Biochemist: What is the target, and where does the binder sit on it?

Structural biologist: It is a thioredoxin-like fold domain-containing protein from Emiliania huxleyi. The binder, a nanobody, is modelled against a mostly helical surface. Structures and outcomes here are all computed, with no lab measurement behind them.

Biochemist: The target sequence is MVKWQIHLDLQCPHSKRVFDQLDDLKAAFGDEYEISVVLTALPFHHNAFYAMQGAYAVESLAGAAARDMFIKEAFAQQGTFENSPTAAMPRSKVLELFAGIAEQACK

The starting nanobody is EVQLVESGGGVVQPGGSLRLSCVASRIISNLDTIAWYRQTPGNQRDWLATILDEGYTAYADSVKGRFTVSRDNAKNTVYLQMNSLRPEDTALYYCRDLRRLYWGQGTLVTVSS

Computed backbone of the complex, before any changes:
Amino acid sequence: MVKWQIHLDLQCPHSKRVFDQLDDLKAAFGDEYEISVVLTALPFHHNAFYAMQGAYAVESLAGAAARDMFIKEAFAQQGTFENSPTAAMPRSKVLELFAGIAEQACK
Amino acid sequence: EVQLVESGGGVVQPGGSLRLSCVASRIISNLDTIAWYRQTPGNQRDWLATILDEGYTAYADSVKGRFTVSRDNAKNTVYLQMNSLRPEDTALYYCRDLRRLYWGQGTLVTVSS
Repeated sequence: MVKWQIHLDLQCPHSKRVFDQLDDLKAAFGDEYEISVVLTALPFHHNAFYAMQGAYAVESLAGAAARDMFIKEAFAQQGTFENSPTAAMPRSKVLELFAGIAEQACK
Repeated sequence: EVQLVESGGGVVQPGGSLRLSCVASRIISNLDTIAWYRQTPGNQRDWLATILDEGYTAYADSVKGRFTVSRDNAKNTVYLQMNSLRPEDTALYYCRDLRRLYWGQGTLVTVSS
């Protein structure tokens, strides 16, 4: 089985659209490919690195299913974490928001 | 377990206004981060606006300038003021607690000419 890694940035709208279609992609190609998500953080996305850290921390603590729940929720809240809305927020507040997603994902 | 209840939906003509409310139905605790979403049949829920407990706000481009999210902490309530409504704003509107990941049941807004 051929491995296919899809690289997603949690702050990229294109990545969100790909993630929203992931089940269809797996249905179309999953017999031939083992499809997996690998996170990346583009430098101009101010909060992408924090989101990626949160996802990997969740995986370390509670496994891949919990990480996937974190990823799904981070994409669902993507607009809130954009550069402009968070420019005036303290960094500690942005980290609290991601920590809240992580806490729920680990339940 | 916290439940959220939306209210204020209804039928309005294009150009009109509505104010939606979101309240916690079971637990008297301060609302933290609340977001509004809307959904049309056959589509995913679209994010509209978010408000944090300190009052920081964020808006989707499609509603910026027309919709305003606000909170009244004394009433433990979040509002969505919707102005200059258009037929494409017709949808089921949900509030969501972004810390606890709960959805409300939704309130219907219909904008018809």

Numbering runs sequentially along each chain, with no antibody scheme. Would tyrosine in place of the binder's Leu101 change predicted binding?

Structural biologist: Leu101, in CDR3, rests against the target's Glu73 and Gln104. The variant is predicted to bind more weakly than the start. It has no reliable placement, so contacts cannot say why.

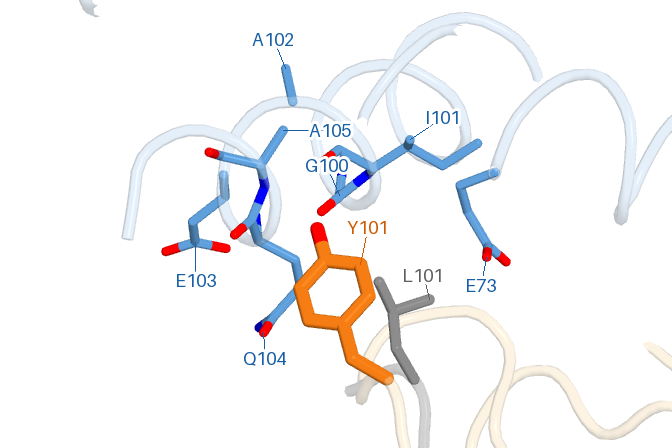
Tyrosine (orange) in place of Leu101 (gray), overlaid on the earlier pose, with target residues including Glu73 and Gln104 (blue). Throughout, dashed lines are the polar contacts of just the one model drawn; the text counts only contacts that most of the models share.

Biochemist: How would you describe the impact of phenylalanine in place of that same Leu101?

Structural biologist: Positive, by prediction, making this the best design so far. The ring keeps leucine's partners and adds the target's Met69 and Ile101, probably filling a hydrophobic patch better. Tyrosine's extra hydroxyl may be unwelcome there.

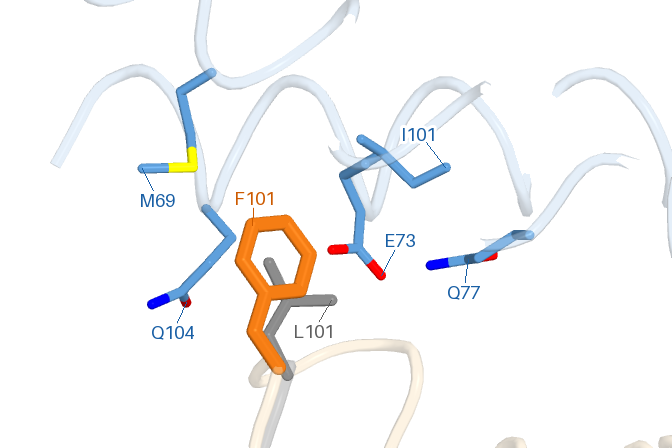
Phenylalanine in place of Leu101, with target Met69, Glu73, Ile101 and Gln104.

Biochemist: Rank serine in place of Phe101 against the best design so far.

Structural biologist: The ring lies against target Met69 and Ile101, and the design that keeps it is predicted to bind far more strongly. The variant's position is uncertain; serine is probably too small and polar.

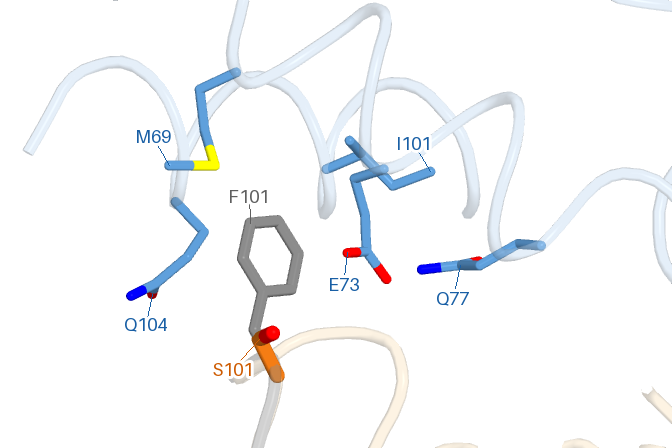
Serine in place of Phe101, overlaid on the earlier pose, with target Met69 and Ile101.

Biochemist: Claim: valine in place of Phe101, at that same patch, is predicted to make a better binder. Agree or disagree?

Structural biologist: Disagree; it is predicted to bind far worse. No dependable pose emerges, but hydrophobicity without reach seems insufficient.

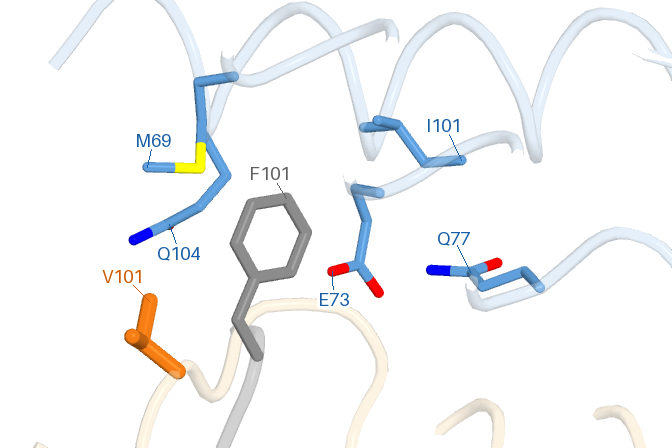
Valine in place of Phe101, overlaid on the earlier pose, with target Met69 and Ile101.

Biochemist: How does histidine in place of Thr33 change the expected affinity?

Structural biologist: Thr33, in CDR1, only grazes the target's Leu97. Predicted affinity rises, and the swap is kept. Histidine also just brushes Leu97. Elsewhere, binder Tyr56 meets target Lys93, and binder Glu54 is no longer near the like-charged target Glu96, so the benefit may be indirect.

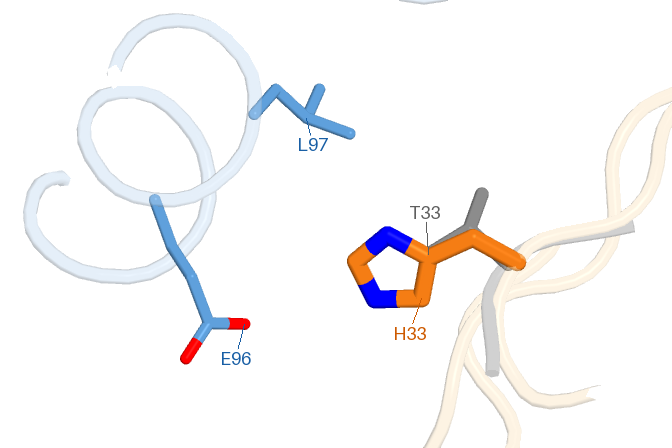
Histidine in place of Thr33, with target Glu96 and Leu97.

Biochemist: How do glutamate in place of Asp32 and serine in place of Ala58 together alter the interaction?

Structural biologist: Asp32, in CDR1, has no lasting target contact, while Ala58, in CDR2, touches the target's Pro85. The predicted interaction is greatly diminished. Glu32 still has no steady partner and Ser58 still touches Pro85, so the contacts don't explain it, and neither swap can be singled out.

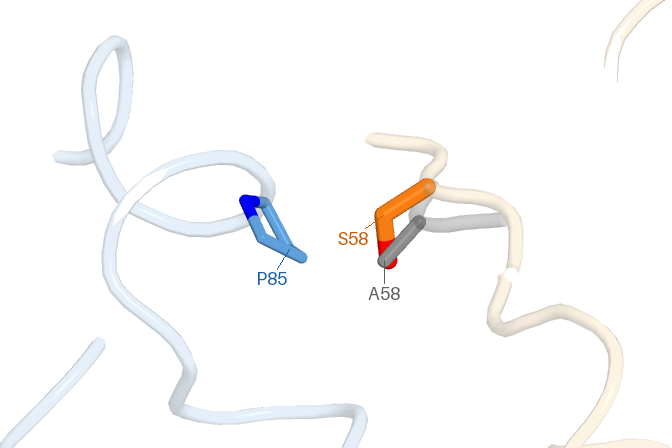
Serine in place of Ala58, with target Pro85.

Biochemist: Would tryptophan in place of Leu98 be expected to make it bind any differently?

Structural biologist: Leu98, in CDR3, leans on the target's Gln77 and hydrogen-bonds to it through its own backbone. The variant is predicted to bind far more weakly. It cannot be placed with confidence; the bulky indole may not fit.

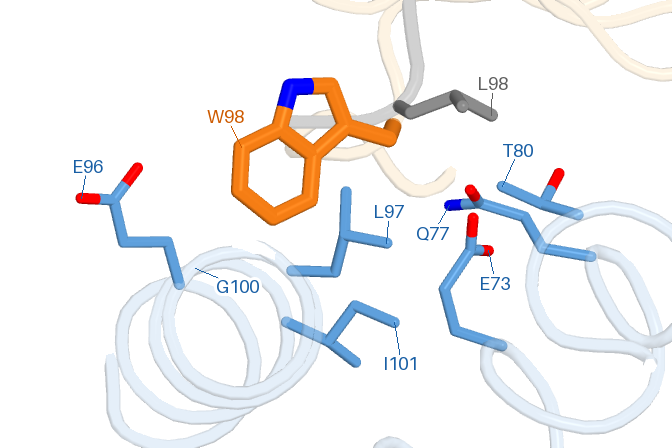
Tryptophan in place of Leu98, with target Glu73, Gln77, Thr80 and Leu97.

Biochemist: What is the impact of aspartate in place of Glu54?

Structural biologist: Glu54, in CDR2, hardly reaches the target's Lys93. The predicted impact is negligible, so glutamate stays. Asp54 forms a salt bridge with Lys93 while binder Tyr56 loses contact with that lysine, and the changes may offset each other.

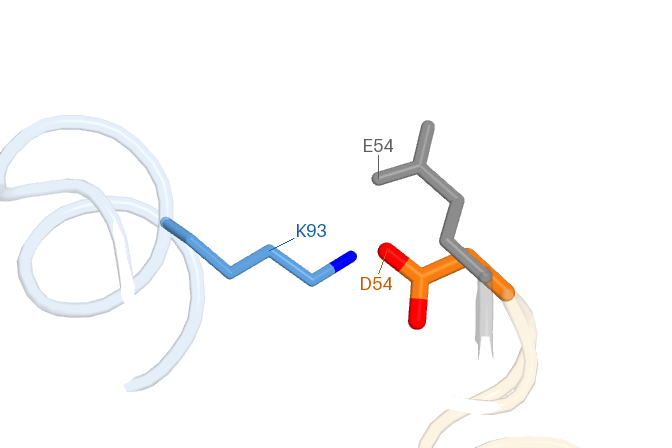
Aspartate in place of Glu54, with target Lys93.

Biochemist: Which is predicted to bind more strongly, the best design so far or a variant with serine in place of Leu98 and asparagine in place of Arg100?

Structural biologist: Leu98 sits against target Gln77, and Arg100 skims target Gln104. The variant is predicted to be stronger, and both swaps carry forward. Ser98 hydrogen-bonds to target Glu73 and Gln77, while Asn100 stays marginal. Binder His33 now hydrogen-bonds to Gln77 and touches target Ile101, though binder Tyr37 loses its hydrogen bond to target Ala76. The new polar network may help, but this pair alone cannot assign credit.

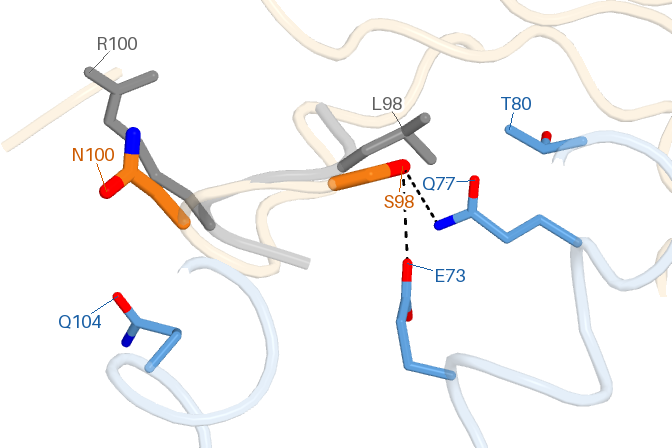
Serine in place of Leu98 and asparagine in place of Arg100, with target Glu73, Gln77 and Gln104.

Biochemist: Claim: aspartate in place of Glu54, with leucine in place of Ser98, improves predicted binding. Agree?

Structural biologist: Glu54 now has no steady partner, while Ser98 bonds to target Glu73 and Gln77. I disagree; predicted binding is worse. Asp54 pairs with target Lys93, but the serine's hydrogen bonds go, as does binder His33's bond to Gln77. Those losses probably matter more.

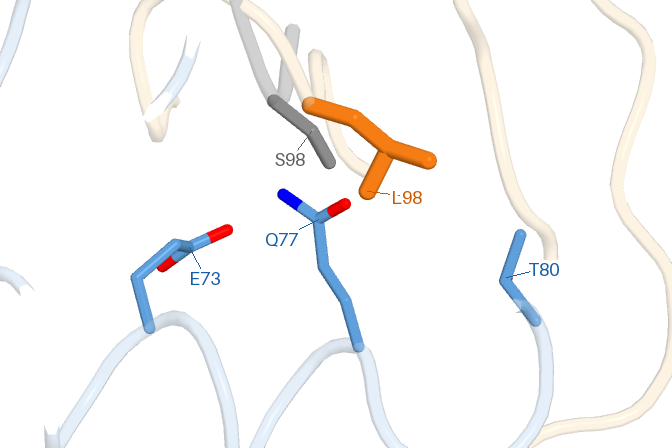
Leucine in place of Ser98, with target Glu73, Gln77 and Thr80.

Biochemist: How does leucine in place of Ser98 alone alter the interaction?

Structural biologist: Ser98 bridges target Glu73 and Gln77, and without it the modelled interaction is diminished. Leucine regains its old hold on Gln77 but makes no bond to Glu73, and binder His33 loses its Gln77 bond and its contact with target Ile101. Since Asn100 is still present, this points to serine itself contributing.

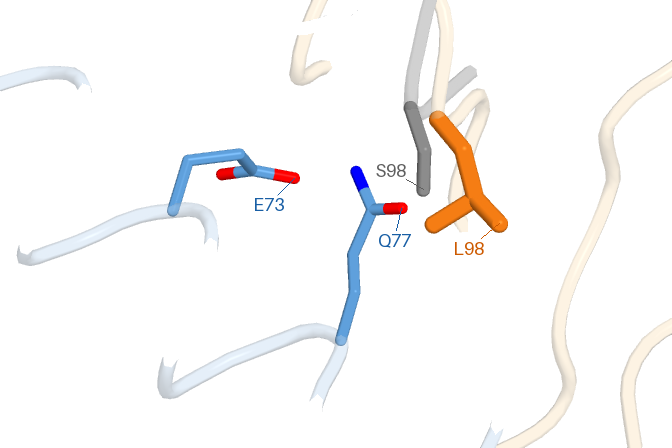
Leucine in place of Ser98, with target Glu73 and Gln77.

Biochemist: Would valine in place of Phe101 change modelled binding in the present design?

Structural biologist: The ring now touches target Ala105 as well as Met69, Glu73, Ile101 and Gln104. Predicted binding is far weaker with valine. There is no trustworthy pose, and the gains elsewhere apparently cannot make up for the ring.

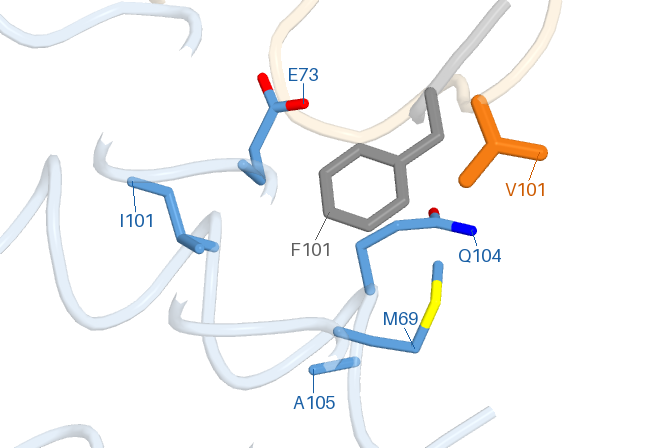
Valine in place of Phe101, with target Met69, Ile101 and Ala105.

Biochemist: And the impact of aspartate in place of Glu54, alone in this design?

Structural biologist: Glu54 makes no consistent target contact. The predicted impact is strongly negative, and the binder's placement becomes uncertain. Contacts don't explain this. The same swap is neutral in the earlier design, so its effect seems to depend on the surrounding sequence.

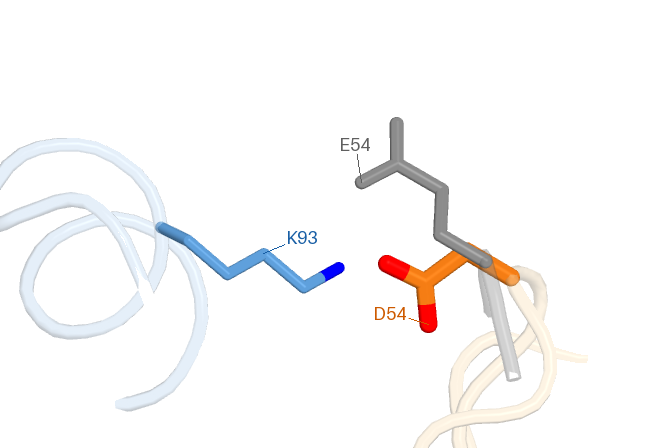
Aspartate in place of Glu54, overlaid on the earlier pose, with target Lys93.

Biochemist: Rank proline in place of Phe101 against the best design so far.

Structural biologist: Phe101 covers the patch around target Met69 and Ile101. The best design so far is predicted to bind much more strongly. Proline touches only target Gln104, the binder shifts, and its His33 loses the Gln77 bond. Proline probably leaves the patch unfilled and may also distort CDR3.

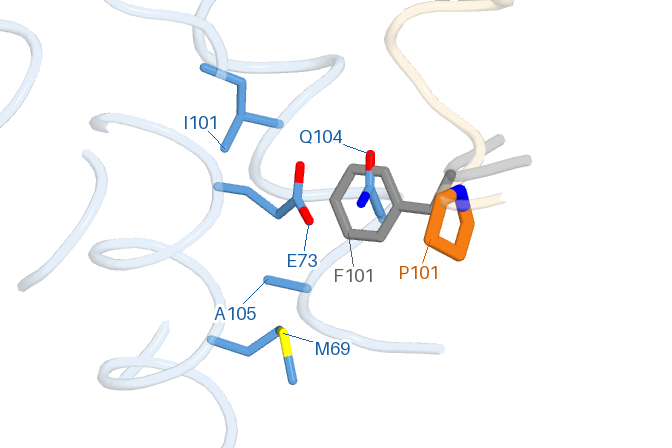
Proline in place of Phe101, with target Met69, Ile101 and Gln104.

Biochemist: Claim: tryptophan in place of Tyr56, with glutamate in place of Ser98, is expected to make a better binder. Agree?

Structural biologist: Tyr56, in CDR2, lies on target Ala88 and Met89, and Ser98 bonds to target Glu73 and Gln77. I disagree; the variant is predicted to bind worse. Trp56 keeps the same partners, while Glu98 brings a negative charge beside Glu73. Repulsion is plausible, though the two swaps aren't separated.

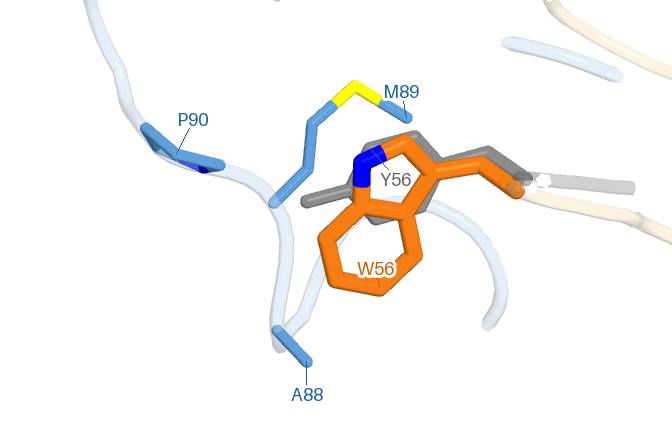
Tryptophan in place of Tyr56, with target Ala88, Met89 and Pro90.

Biochemist: How does threonine in place of Phe101 change predicted affinity?

Structural biologist: The ring spans target Met69, Ile101 and their neighbours. Expected affinity falls sharply with threonine. No convincing pose results; a short, polar side chain probably cannot cover that surface.

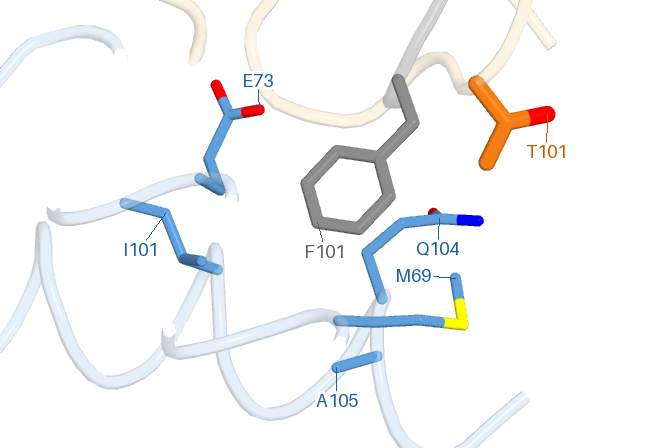
Threonine in place of Phe101, overlaid on the earlier pose, with target Met69, Ile101 and Ala105.

Biochemist: Which design comes out best overall?

Structural biologist: The one carrying His33, Ser98, Asn100 and Phe101. It is predicted to bind far better than the start, with moderate confidence in the modelled interface.

Its sequence is EVQLVESGGGVVQPGGSLRLSCVASRIISNLDHIAWYRQTPGNQRDWLATILDEGYTAYADSVKGRFTVSRDNAKNTVYLQMNSLRPEDTALYYCRDSRNFYWGQGTLVTVSS

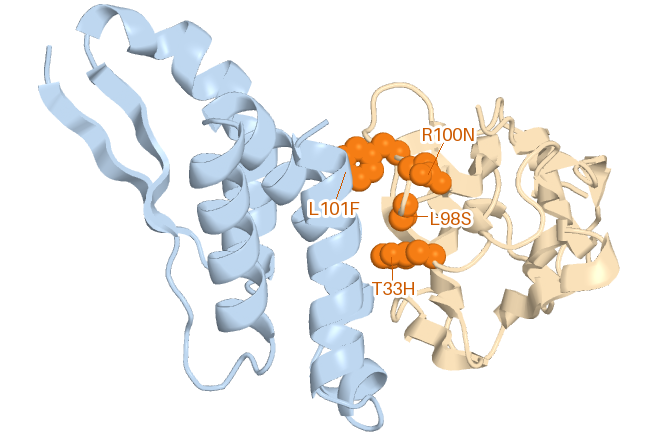
The whole final complex, with the target pale blue, the binder pale orange and the changed side chains as orange spheres.

Biochemist: So what does this target want from a binder?

Structural biologist: The predictions most clearly favor phenylalanine at binder position 101, against target Met69, Ile101 and Ala105. At 98 they favor small, neutral serine, hydrogen-bonding to target Glu73 and Gln77, with histidine at 33 also engaging Gln77. Asn100's own value is unresolved.

Around these, the model retains salt bridges from binder Asp53, Arg96 and Arg99 to target Lys93, Glu73 and Glu103, respectively. Binder Trp47 and Thr50 meet target Thr80, and binder Leu52 and Tyr56 cover target Met89, though no variant tests these positions singly.

The predictions disfavor smaller side chains or tyrosine at 101, and leucine or tryptophan at 98, with an acid there also suspect. They also favor caution with conservative swaps at 54, or at 32 and 58 together, which can cost far more than their sparse contacts suggest.